User: The target is a response regulatory domain-containing protein from Afipia.

Target sequence: MGHALKQTVLVVEDDQLQRELVSLIFEESDLNVIQCRSAEAAAAVLEQTGGDLMLMFTNADLHGEMSGIELAWIAMERFPHIDVIVTSEQAIEDVPDNAMFMQKPWLPLEILRQAEISRQRHTVH

Starting nanobody (both chains numbered sequentially): QVQLQESGGGLVQPGGSLRLSCAASGSLSSIRIVGWYRQPPGKQREWVATIVSSGRTVYADSVKGRFAISRDNAKNTVYLQMNDLKPEDTAVYYCNAVWRISESWGQGTQVTVSS

All structures and effects on binding discussed here come from computational prediction, not from laboratory measurement.

The first step mutates the binder's CDR1, where I33 rests against target I25, E28, P108 and L112. Is predicted binding preserved, improved or reduced following I33Y?

Model: Greatly reduced. No reliable binding pose emerges, probably because tyrosine is too large for this mostly hydrophobic hollow.

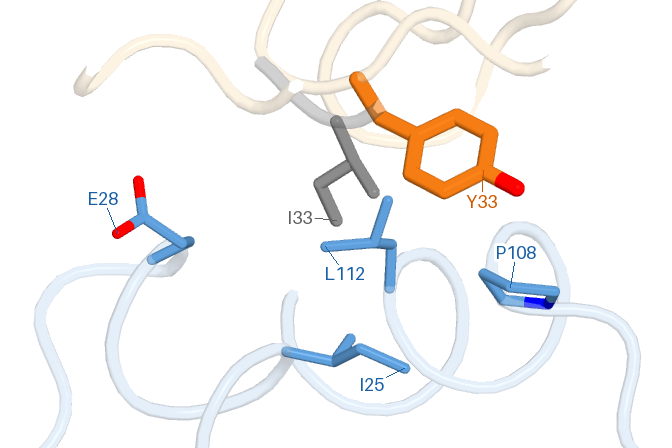
I33Y beside target I25, E28, P108 and L112, with the old side chain gray, the new one orange and the target blue. Only one of the repeated predictions is pictured each time, with dashes for its possible hydrogen bonds; the discussion ignores those that don't recur across predictions.

User: In CDR3, V98 touches target L109 and L112, and I101 touches target R113. How would V98T/I101L change the modelled interaction?

Model: It would strengthen it, making this the best design so far. T98 keeps valine's contacts, while L101 adds target L112 and E116. That wider reach may explain the gain, though neither mutation is tried alone.

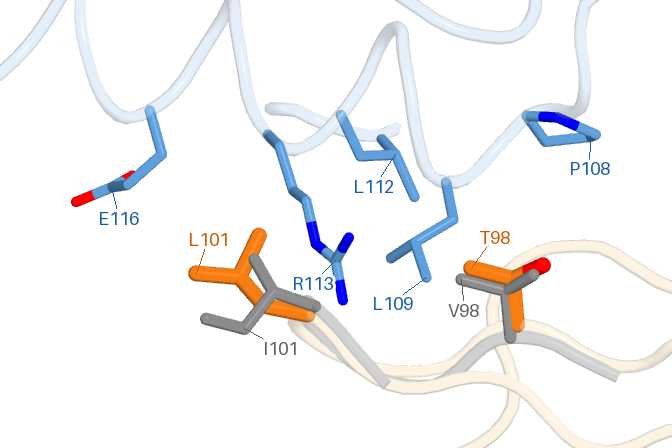
V98T/I101L with target P108, L109, L112, R113 and E116.

User: V58 in CDR2 lies against target L21 and L24, and S102 in CDR3 grazes target L109. Would you expect V58T/S102A to help engagement?

Model: No, it should hinder it, so both are dropped. The contacts are unchanged, though a hydroxyl beside two leucines may be unfavorable.

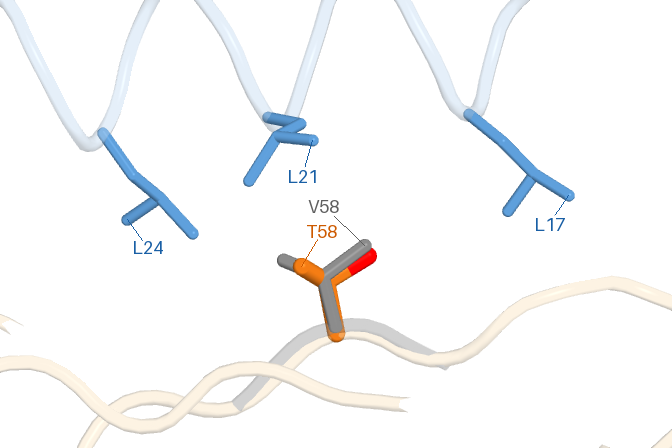
V58T with target L17, L21 and L24.

User: Is S102R alone, at that fringe by target L109, predicted to bind less well than the best design so far?

Model: No, comparable binding is predicted, and serine stays. Arginine also only skims L109, suggesting an exposed position.

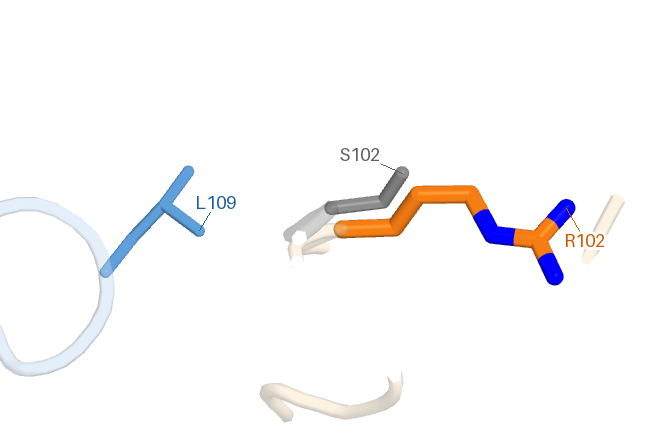
S102R with target L109.

User: R32 in CDR1 and S53 in CDR2 hydrogen-bond to target E28, while V58 and T98 cover target leucines. Is predicted binding preserved, improved or reduced following R32I/S53V/V58L/T98P?

Model: Sharply reduced. I32 meets target L112, L58 shifts to target E20 and L21, and P98 keeps its contacts. Positions 32 and 53 lose their bonds to E28, a plausible cost even though binder S54 gains one.

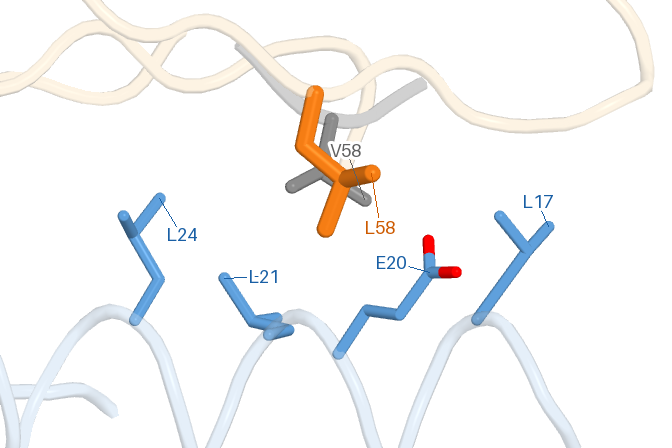
V58L with target L17, E20, L21 and L24.

User: S30 in CDR1 has no lasting target contact, and S102 only brushes target L109. How would S30I/S102R change the modelled interaction?

Model: It likely wouldn't change it, and neither is kept. Both side chains stay peripheral.

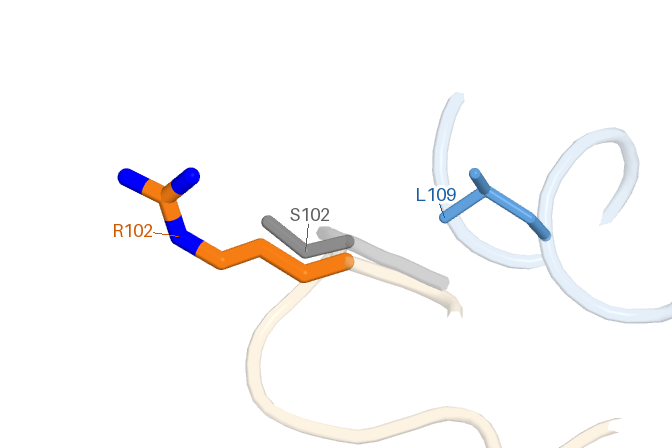
S102R with target L109.

User: R32 and S53 bond to target E28, I33 fills its hollow, and T50 in CDR2 touches target L21. Would you expect R32N/I33V/T50Y/S53N to help engagement?

Model: No, it should hinder it severely. The prediction finds no dependable pose, and with four contacts altered, the cause can't be singled out.

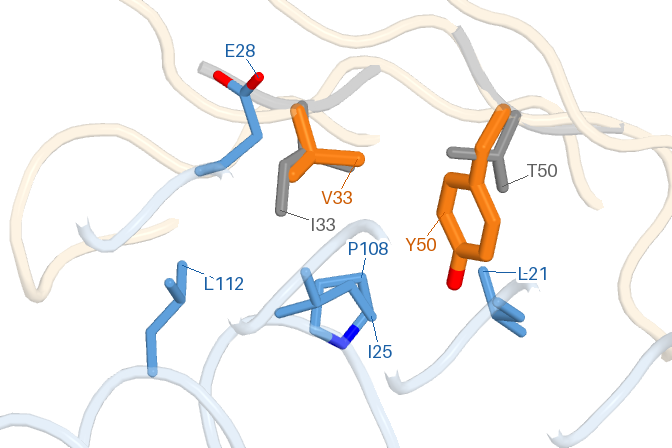
I33V/T50Y with target L21, I25, E28, P108 and L112.

User: R56 in CDR2 lies on target L24 and forms a salt bridge with target E27. Is weaker binding predicted for R32P/S53N/R56G/S102G, which also alters both E28 partners and the fringe by target L109?

Model: Yes, weaker binding is predicted. All four new residues make only glancing contact. The lost hydrogen bonds and salt bridge probably outweigh a new contact between T98 and target P108.

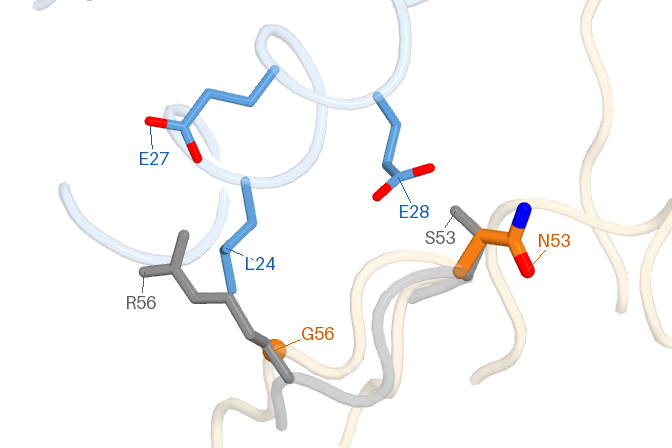
R56G/S53N with target L24, E27 and E28.

User: T50 touches target L21, and L101 spans target L112, R113 and E116. Y59 in CDR2 and S102 graze target L17 and L109, respectively. Is predicted binding preserved, improved or reduced following T50I/Y59F/L101Y/S102Q?

Model: Strongly reduced. Positions 50, 59 and 102 keep their contacts, but Y101 retains only E116. Binder S53 loses its backbone bond to target E28, and binder R100 nears the likewise positive target R119. Any of these could contribute.

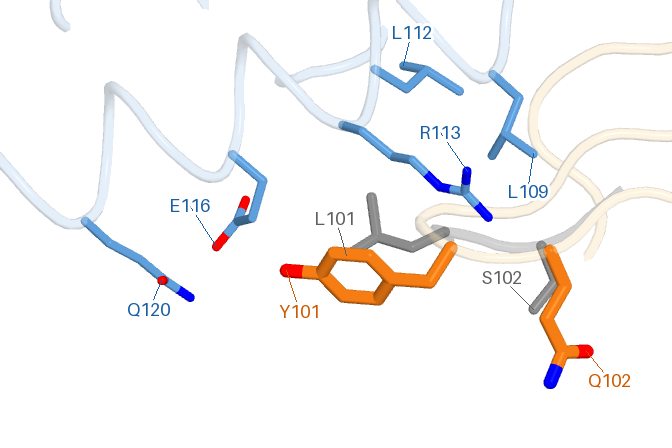
L101Y/S102Q with target L109, L112, R113, E116 and Q120.

User: T98 sits against target L109 and L112. How would T98Y change the modelled interaction?

Model: It would weaken it drastically, leaving no trustworthy pose. A space that accepts valine or threonine seems too tight for an aromatic ring.

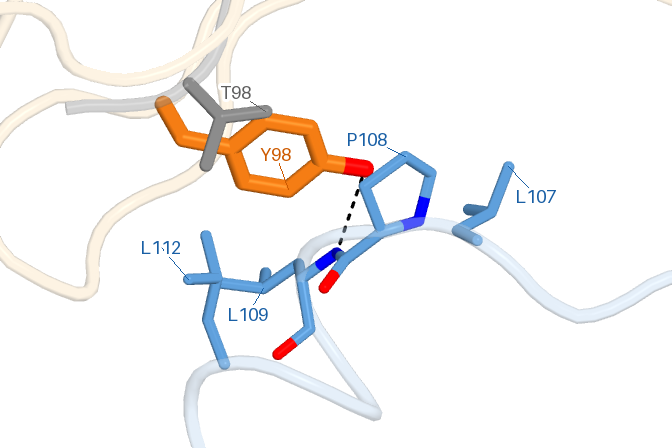
T98Y with target L107, P108, L109 and L112.

User: Would you expect T50R, replacing the threonine against target L21, to help engagement?

Model: No, it should hinder it badly. No convincing complex is predicted, perhaps because a long, charged side chain is forced against a hydrophobic surface.

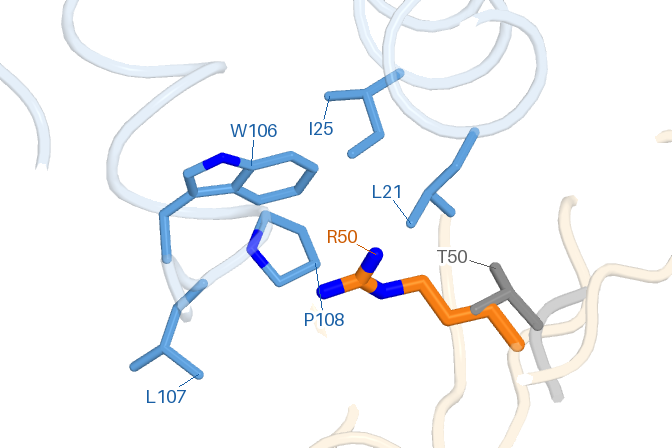
T50R with target L21, I25, W106, L107 and P108.

User: I33 contacts target E28 as well as I25, P108 and L112. Would the I33R variant be expected to bind less well?

Model: Yes, far weaker binding is predicted, with no settled pose. Despite the nearby glutamate, this hollow appears to reject arginine's bulk as it does tyrosine's.

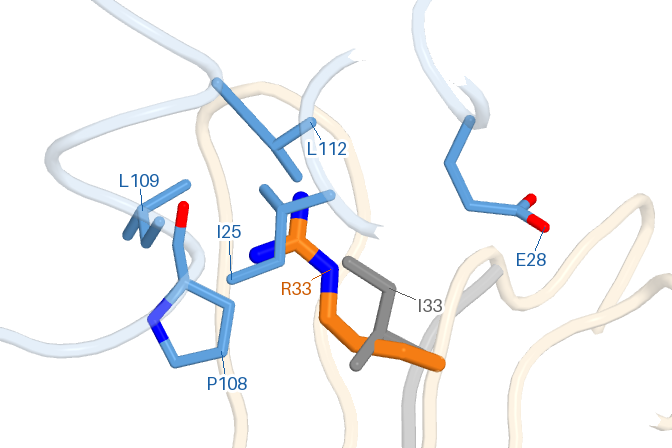
I33R laid onto the earlier design's pose, with target I25, E28, P108, L109 and L112.

User: G55 in CDR2 makes no consistent contact, and V58 covers target L21 and L24. Is predicted binding preserved, improved or reduced following G55D/V58A?

Model: Reduced. D55 stays clear, A58 no longer reaches L24, and binder R32 loses its bond to the backbone of target E28. Thinner packing or an altered loop could be responsible.

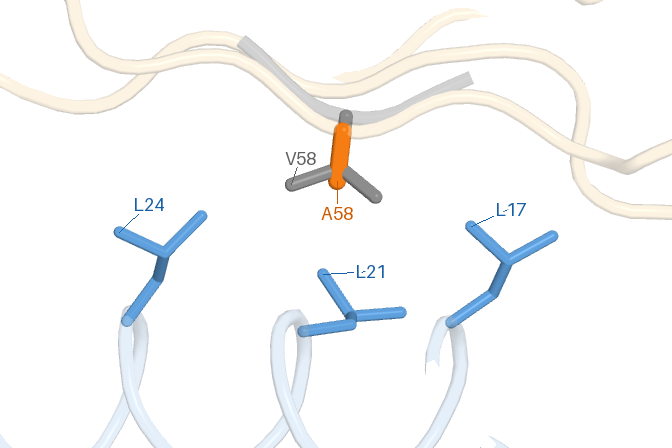
V58A with target L17, L21 and L24.

User: V52 in CDR2 touches target L24 and E28. How would R32N/V52Y/Y59W/L101V change the modelled interaction, given R32's bond to E28, Y59's brush with target L17 and L101's hold on target L112, R113 and E116?

Model: It would weaken it. N32 bonds to E28, Y52 adds target I25 and a bond to target L21's backbone, and W59 stays marginal. But I33 and V101 lose L112, T50 loses L21, and R56's salt bridge breaks. The new contacts seem to come at the expense of established ones.

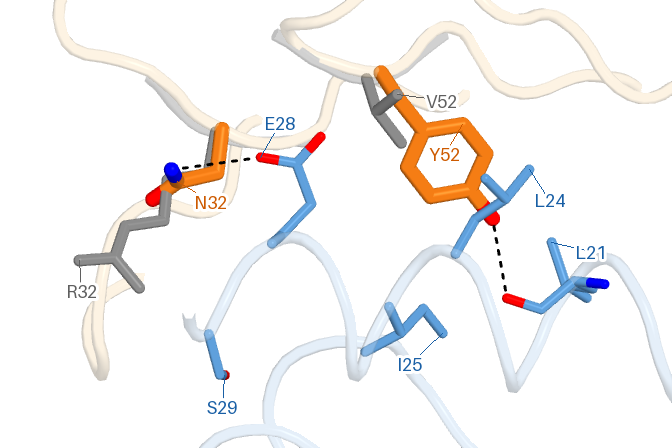
V52Y/R32N with target L21, L24, I25, E28 and S29.

User: R100 in CDR3 only grazes target L112. Would you expect R100G to help engagement?

Model: Yes, it should help, and it becomes the best design so far. G100 has no stable contact, and V52 loses target E28. However, R32 now leans on target E28 and L112, and L101 gains a backbone hydrogen bond to target R113. Glycine may let the loop settle closer, while removing a positive charge near the target's arginines.

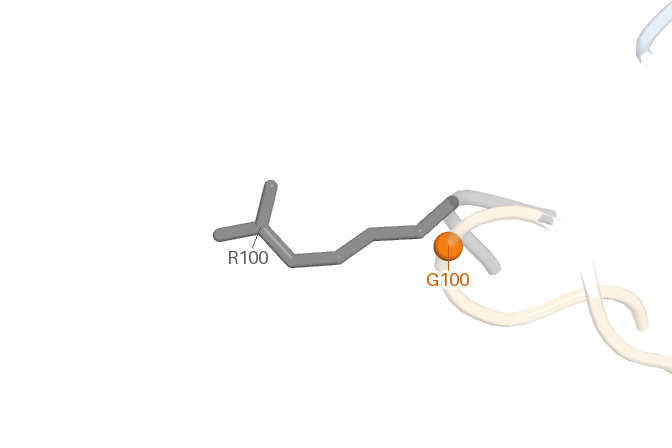
R100G, with no target residue close enough to be drawn.

User: R32 now has those added contacts, and R56 still engages target L24 and E27. Is the R32K/R56W variant predicted to bind less well?

Model: Yes, much weaker binding is expected. K32 only skims target E28, and W56 keeps L24 without the salt bridge. V58 also loses L24, and L101 its backbone bond. Lysine may be a poor substitute for arginine's broad, hydrogen-bonding tip, though tryptophan could share the blame.

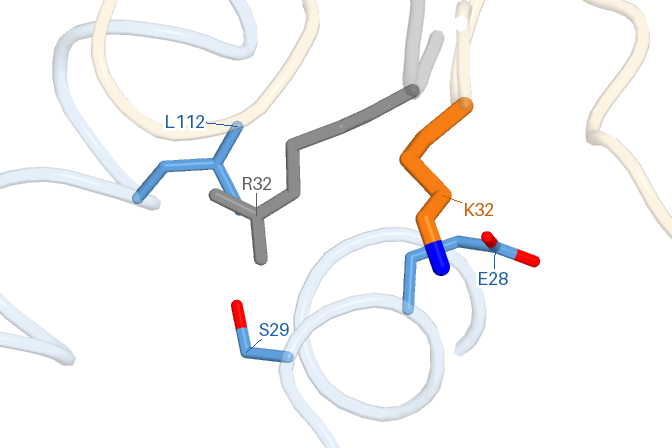
R32K with target E28, S29 and L112.

User: Binder L28 in CDR1 has no regular contact, R56 engages target L24 and E27, and in CDR3, S102 grazes target L109 while E103 rests on it. Is predicted binding preserved, improved or reduced following L28I/R56K/S102R/E103D?

Model: Improved, so all four join the best design so far. I28 stays clear, K56 keeps L24 but loses the salt bridge, R102 brushes L109 and target R113, and D103 keeps L109. These contacts don't explain the gain, but they suggest the E27 bridge is dispensable.

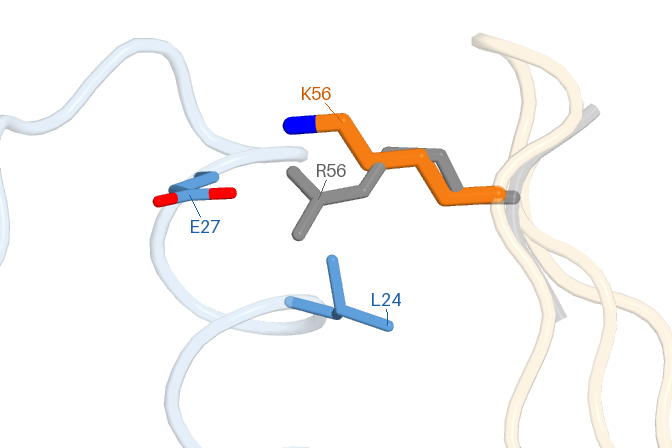
R56K with target L24 and E27.

User: T50 touches target L21, and T98 touches target L109 and L112. How would T50S/T98Y change the modelled interaction?

Model: It would weaken it greatly, with no credible pose. T98Y does as much alone, so this reveals little about serine.

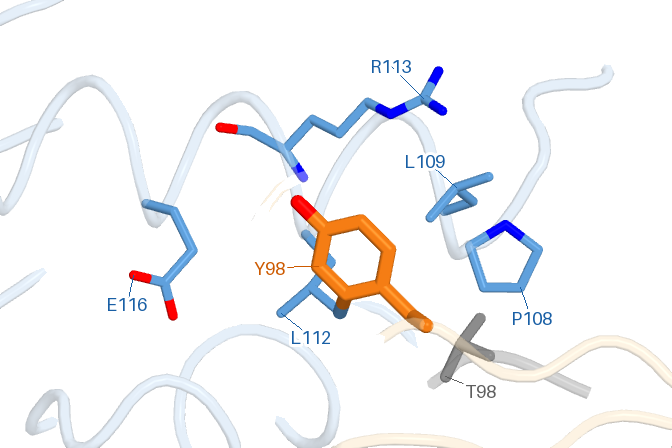
T98Y with target P108, L109, L112, R113 and E116.

User: T57 in CDR2 has no persistent target contact. Would you expect T57I to help engagement?

Model: No, predicted engagement seems unaffected, and threonine stays. Isoleucine makes no lasting contact either.

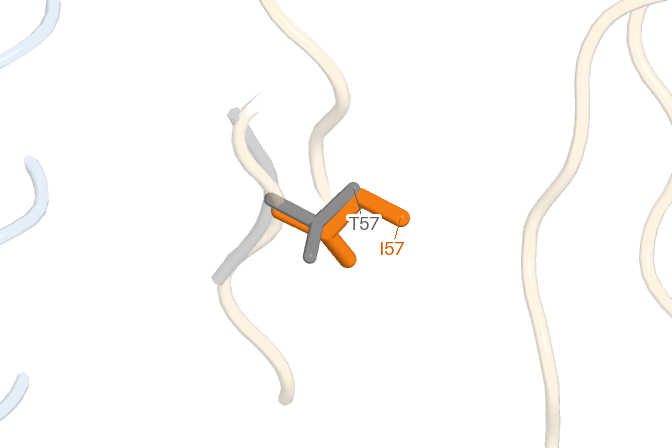
T57I, with no target residue close enough to be drawn.

User: Which design is best overall, and what does this target want?

Model: The best carries L28I/R56K/V98T/R100G/I101L/S102R/E103D. It has a confidently modelled interface and is predicted to bind far better than the start.

Final sequence: QVQLQESGGGLVQPGGSLRLSCAASGSISSIRIVGWYRQPPGKQREWVATIVSSGKTVYADSVKGRFAISRDNAKNTVYLQMNDLKPEDTAVYYCNATWGLRDSWGQGTQVTVSS

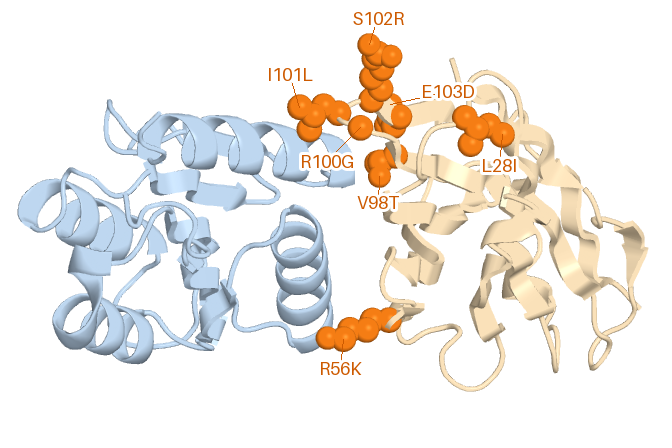
The whole final complex, target pale blue and binder pale orange, with side chains that differ from the start as orange spheres.

The predictions favor compact side chains against the target's leucine-rich helices: binder I33 by I25, P108 and L112, T50 on L21, V58 on L24, and T98 on L109 and L112. Binder L101 extends this patch to target R113 and E116, apparently helped by glycine at 100. The binder's framework residues Y37 and W105 cover target L107, and its W47 and D61 meet target L21 and L17, though none is varied.

The polar anchor is target E28, hydrogen-bonded by binder S53 and R32, with R32 also forming a salt bridge in the final design. Binder positions 30, 57 and 102 appear tolerant, and lysine serves at 56. The predictions argue against tyrosine at 33 or 98, arginine at 33 or 50, and combinations that strip the hydrogen bonds from target E28.